A tryptophan lies on a strand of the target, a cyclophilin-like domain-containing protein, with acidic side chains to one side and a proline-bearing loop to the other. An 81-residue helical minibinder was modelled against this surface. No binding experiments were done, and every structure and outcome described here is a computed prediction.

Target sequence: MKQIMGATFLAAVLTLNLGGSALAQDRIVISSDWGKVTAELADNAAARALSAMLPLTIEMDDHLRQEKTGDLPAALPAAPRQRDFSAGTLGLWSAGDFVIYYREGRVPQPGIVILGQIQGDVSIFDRPGKLTIKVEKTR

Starting binder sequence: PSPEQAAKDESERRKLLRLLRRMQYYLADPDDIKESGGHIAVILQTIQEFLALGIPILPEEQALAERVVARAKAALAALAQ

Predicted starting complex, target first:
Amino acid sequence: MKQIMGATFLAAVLTLNLGGSALAQDRIVISSDWGKVTAELADNAAARALSAMLPLTIEMDDHLRQEKTGDLPAALPAAPRQRDFSAGTLGLWSAGDFVIYYREGRVPQPGIVILGQIQGDVSIFDRPGKLTIKVEKTR
Amino acid sequence: PSPEQAAKDESERRKLLRLLRRMQYYLADPDDIKESGGHIAVILQTIQEFLALGIPILPEEQALAERVVARAKAALAALAQ
């Protein structure tokens, strides 16, 4: 009943999504030997699927001195992609290619899915080397 | 191989496959290649380091890696001209 669809809605959605208060703002904790941060998950099918598979332990590698990257245990469903990201973005490249960006930047076409945004000190990730993280819902 | 070595080999294989998929993104569009030569070079170096480890991978994965490496090298050579 309430599902809003279509190309015309796309233009209206730009204005309506500024609030960020919708039902989809699940909060998570990302813990590691380097520290702990919280994040808010985005309102899309991929972020909801990520939430449904928590808790997770993920081995992360540093990539390009801008991100930590690791594998999810399963592919996430499709969601809209974008090329630009900020420091603290939780992103998805291919089906299970999970990233934590600690610097802003831009990726090649077709872009990445935005899974969420870290709310705390992203600089804990800004160092070389591997890191194992634990990702959990807050409650 | 021991269970610990097998798990390590599988982990390294997954990392290699992830790098190959990311490189394919960079190589798919000439404009992205042009914008991203430095990233392509770093990712190529990393792929070659993983290949030098000699971890077990499937023949089709080896063939994919060889094609991706060749395409990345060609893209970098073209940018240098």

In the starting design, binder helix 1 presented R14, K15, R18 and R22 to the target's acidic D61, E67, D71 and D97, while the binder's Y25 and Y26 rested against the tryptophan, W93, and target P108. Helix 2 reached the target's H63, L64, R83, P108 and Q109. Each variant was made from the best design so far and compared with it. Mutations always refer to the binder.

The first variant, A63K in helix 3, scored level with the starting design. Neither alanine nor lysine kept a lasting contact with the target, which probably explains why the added charge mattered so little.

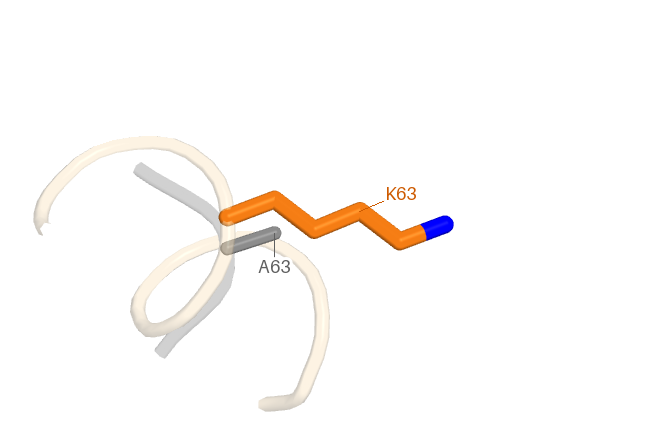
A63K, with the old side chain in gray and the new one in orange; target residues, blue in close-ups, are too distant to appear here. Here and below, any dashes link polar atoms that lie close in one sampled model; the text follows the consensus of the predictions, so the two can differ.

R22W, in helix 1, brought a large predicted loss. The arginine had formed salt bridges with target E67 and D97, hydrogen-bonded to T69 and leaned against W93. With tryptophan, the binder could not be placed reliably. A bulky, neutral ring seems a poor substitute for a flexible cation between carboxylates.

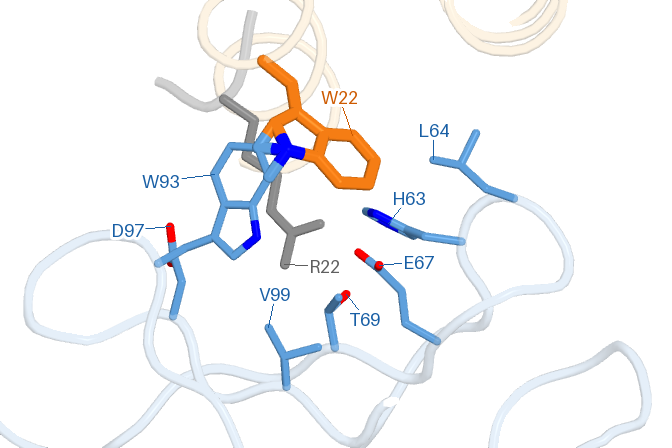
R22W among target E67, T69, W93 and D97.

One helical turn earlier, R18A scored far below the starting design. R18 had paired with the target's D61 and D71 while lying across T69 and D97. Alanine offers neither the charge nor the reach for this, and no dependable binding arrangement emerged.

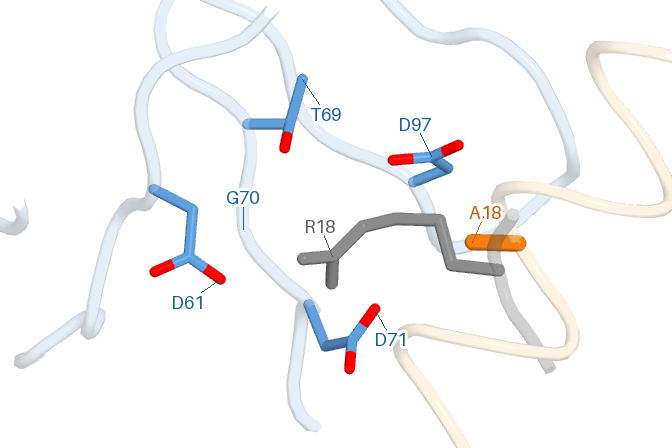
R18A with target D61, T69, D71 and D97.

R22Y was predicted to destabilize the complex severely, leaving the binder's position uncertain. Tyrosine can donate a hydrogen bond, but it cannot replace the positive charge that arginine brought to target E67 and D97, a likely reason for the loss.

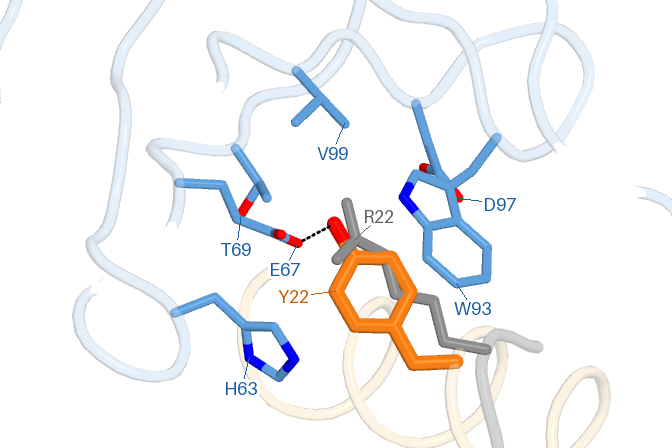
R22Y beside target E67, T69, W93 and D97.

The next variant combined R18Q with I43Q in helix 2 and underperformed in silico. It removed both the cation facing target D61 and D71 and the hydrophobic side chain touching target H63. The modelled complex was too uncertain to show what the glutamines did, and their effects could not be separated.

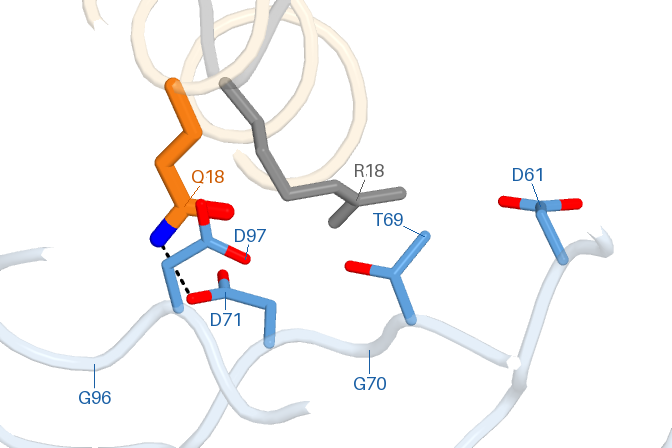
R18Q near target D61, T69, D71 and D97.

Together, R21N and R22M scored far below the starting design. Binder R21 had hydrogen-bonded to target S94, next to the salt bridges made by R22. Methionine retains much of arginine's length without its charge, so the result fits a need for a cation at 22, although R21N may have contributed. No trustworthy docked structure was obtained.

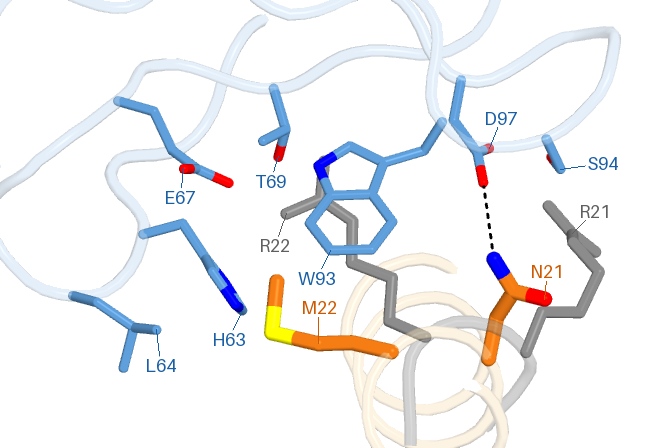
R21N and R22M with target E67, W93, S94 and D97.

Pairing R14Y with R22Q produced a large predicted loss. The arginines had formed salt bridges, R14 with target D71 and R22 with target E67 and D97, and without them the binder's placement was unresolved. Helix 1 had plausibly lost too much positive charge for this acidic surface, though each mutation's share is unknown.

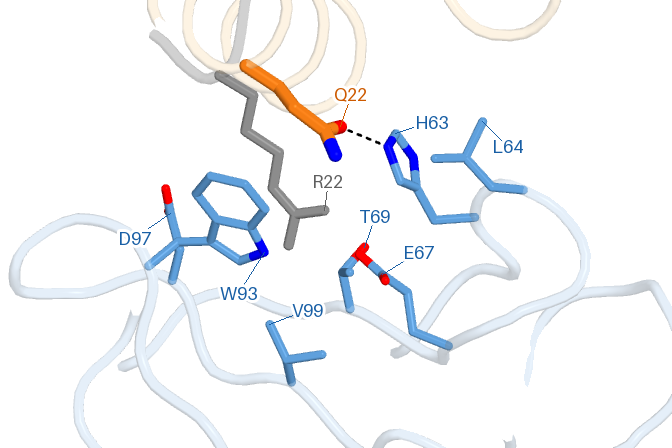
R22Q facing target E67, T69, W93 and D97.

Y25T in helix 1, with D29H in the following loop, outperformed the starting design in silico by a wide margin. Threonine kept the tyrosine's contacts with target W93 and P108 but gave up P110. Histidine settled against target Q109, which aspartate had only grazed. Elsewhere, binder R22 gained a hydrogen bond to target H63, and binder R21 lost its bond to S94. A smaller residue at 25 may let the helix sit more comfortably, but this pair alone could not assign credit. Both mutations were carried forward.

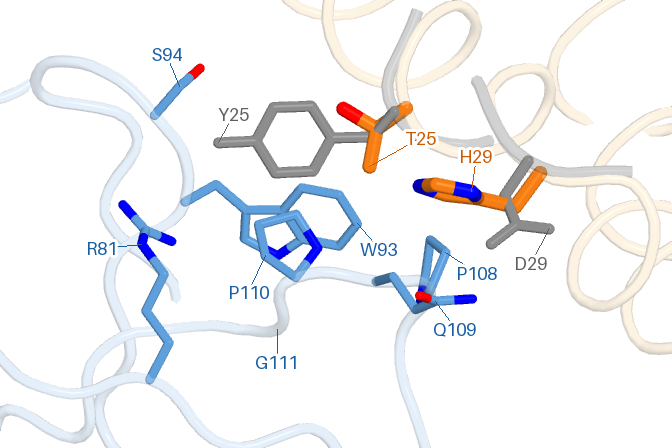
Y25T and D29H with target W93, P108, Q109 and P110.

S36F, in helix 2, was predicted to stabilize the complex further. Serine had made no persistent target contact, whereas phenylalanine lay against R106, V107 and P108 of the target loop. The ring probably helped by covering nonpolar surface that serine could not reach. Binder S11 also gained a hydrogen bond to target E59, while the bond from binder R22 to H63 disappeared. S36F joined Y25T and D29H in the best design so far.

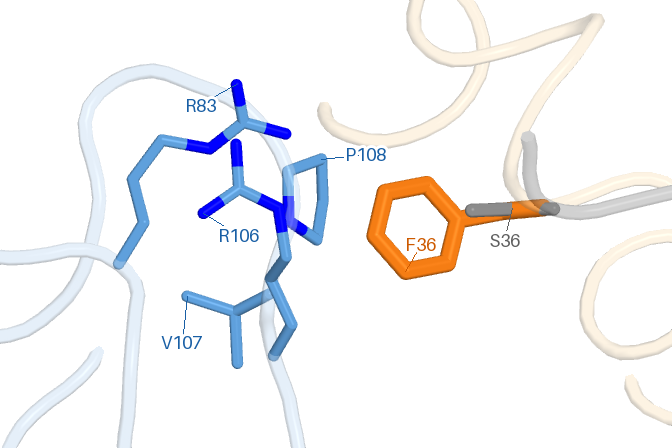
S36F alongside target R83, R106, V107 and P108.

A variant carrying H29N and L44K scored far below that design. Asparagine only brushed target Q109 and, among other shifts, binder K15 lost its salt bridge to target D61. Position 44 in helix 2 had no sustained target contact as leucine or lysine. A charge there might disturb the packing of the binder's own helices, but the interface contacts did not establish the cause.

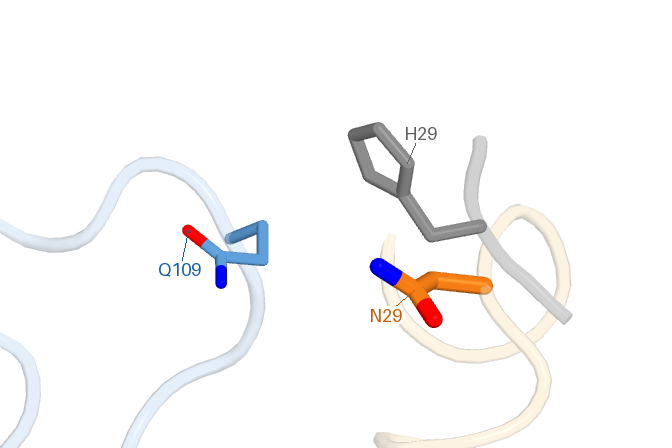
H29N next to target Q109.

With R18Y, the binder underperformed the best design so far in silico. Tyrosine made contacts of its own, touching target H63, T69 and D97 and hydrogen-bonding to E67, but the salt bridges to D61 and D71 were gone. Target D97 also switched its salt bridge from binder R22 to R21. The ring's contacts apparently could not make up for the lost charge pairing.

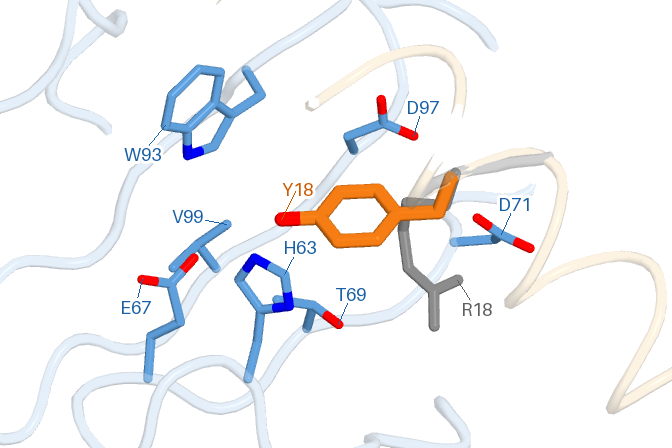
R18Y amid target H63, E67, T69, D71 and D97.

Two helix 2 mutations, D32S and I43L, together gave a predicted loss. D32 had formed a salt bridge with target R83, touched P108 and hydrogen-bonded to Q109, including its backbone. The shorter, neutral serine scarcely reached P108 and Q109. Leucine, branched differently from isoleucine, kept only a glancing contact with target H63. Either change could have been costly.

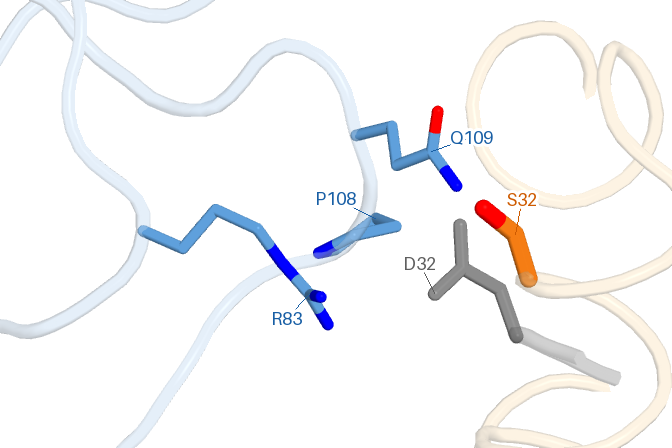
D32S with target R83, P108 and Q109.

Combining K15R with H29D left the prediction essentially unchanged. Arginine stayed against target D61 without the lysine's salt bridge. Aspartate at 29 hydrogen-bonded to target Q109, while binder D32 lost a hydrogen bond to that residue. These exchanges may have been minor or may have cancelled out, and neither mutation was kept.

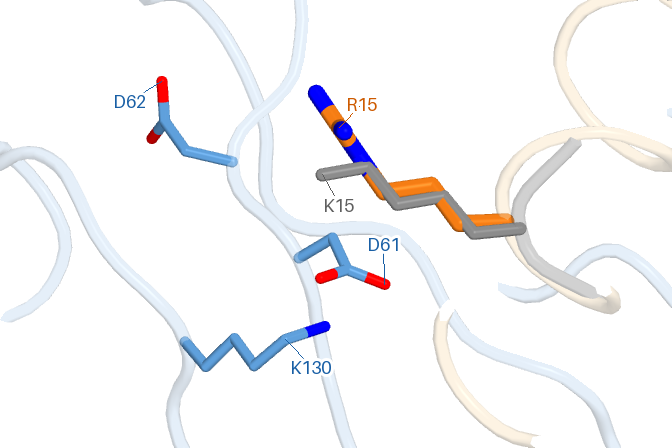
K15R near target D61, D62 and K130.

E12L, in helix 1, scored on a par with the best design so far. The glutamate's salt bridge to target K130 vanished, and leucine found no lasting partner. Charge pairs exposed to water often contribute little, which may have been the case here.

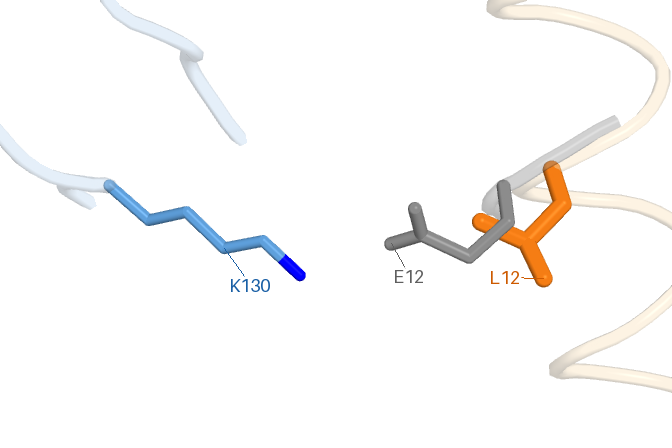
E12L opposite target K130.

On its own, K15R made no appreciable difference in silico. Arginine again touched target D61 without a salt bridge, but the lysine's close approach to the like-charged target K130 also disappeared. Losing an attraction and a repulsion together could explain the even result.

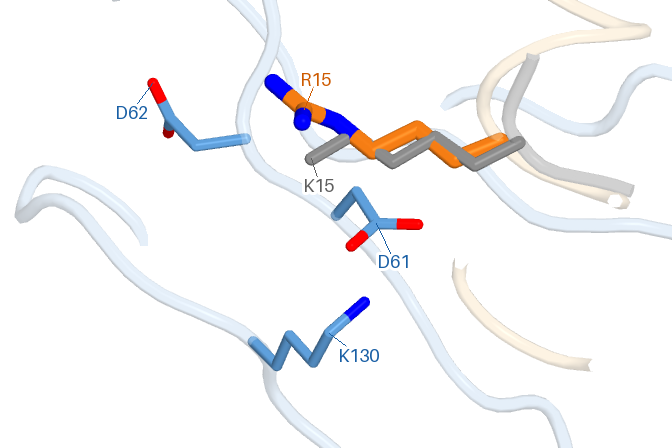
The single mutation K15R with target D61, D62 and K130.

H39M, in helix 2, was predicted to destabilize the complex. Methionine still met target L64, as histidine had, and binder R18 gained a salt bridge to target D97, but binder I43 lost contact with target H63. The flat histidine ring may seat this part of the helix better than a flexible chain does.

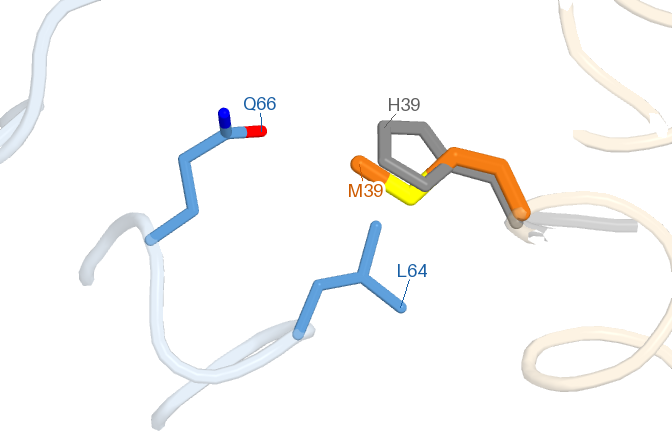
H39M beside target L64 and Q66.

H29D alone, which restored the starting residue, scored about the same as the best design so far. Contact with target Q109 became marginal, and binder D32 lost a hydrogen bond to it. Since histidine was dispensable here, the earlier gain from Y25T and D29H probably came mainly from the threonine.

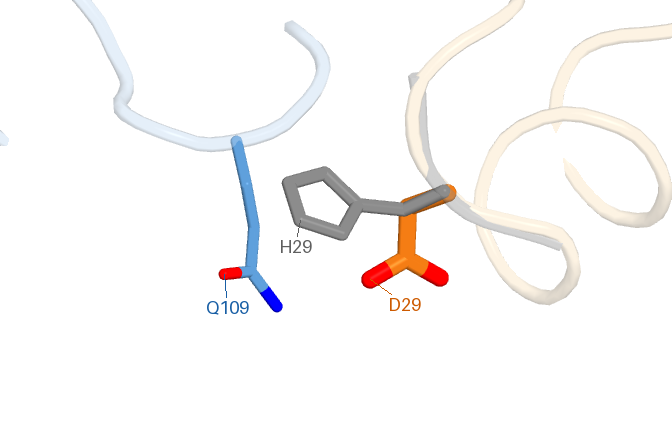
H29D next to target Q109.

R22K brought neither a predicted gain nor a loss. Lysine kept the salt bridge to target E67 and lay against H63 and W93, giving up the links to T69 and D97. Binder R21 took over the pairing with D97, while binder K15 lost its salt bridge to D61. Every variant with a neutral residue at 22 had scored far lower, so positive charge appears to matter more there than arginine's particular shape.

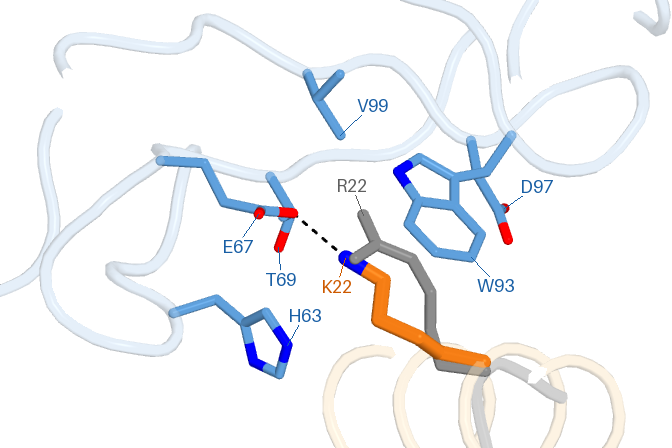
R22K among target H63, E67, W93 and D97.

V42E with I43M, both in helix 2, matched the best design so far in silico. Glutamate touched target L64 as valine had, presumably through its methylene groups, and methionine preserved the contact with target H63. These positions seemed to accept different side chains when the contacts survived.

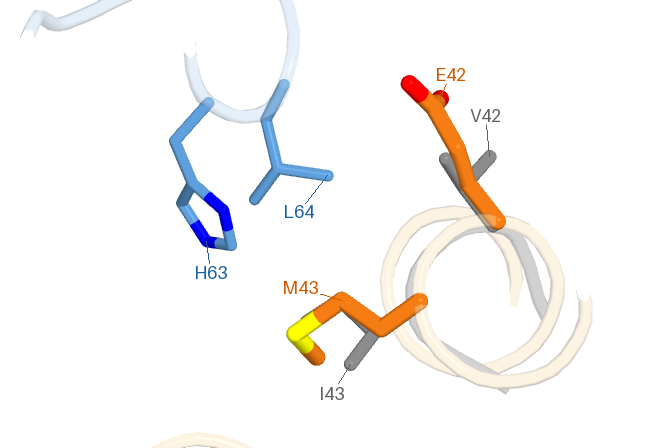
V42E and I43M with target H63 and L64.

The best design overall carried Y25T, D29H and S36F, and it scored far above the starting design.

Final binder sequence: PSPEQAAKDESERRKLLRLLRRMQTYLAHPDDIKEFGGHIAVILQTIQEFLALGIPILPEEQALAERVVARAKAALAALAQ

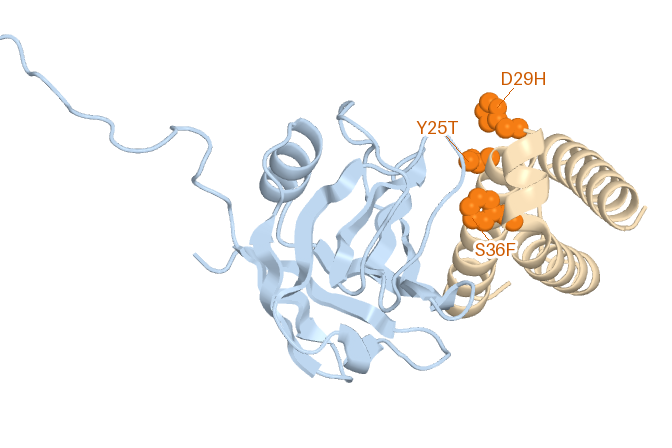
The final complex, with the target in pale blue, the binder in pale orange and the side chains changed by Y25T, D29H and S36F as orange spheres.

Against this target, the predictions favor a binder that places positive charges over the acidic strands: arginine at 18 for target D61 and D71, and arginine or lysine at 22 beside target E67 and W93. Toward the proline-bearing loop, they favor a compact threonine at 25, next to the binder's Y26, and a phenylalanine at 36 covering target R106, V107 and P108. Histidine at 39 is preferred to methionine against target L64. Aspartate at 32, facing target R83 and Q109, also looks worth keeping, although it was changed only as part of a pair.

Binder positions 12, 15, 29 and 63 each tolerated a substitution, as did 42 and 43 when their contacts were preserved. The changes to avoid are neutral residues at 18 or 22, even large aromatic ones, and, more tentatively, a charge in place of the binder's L44.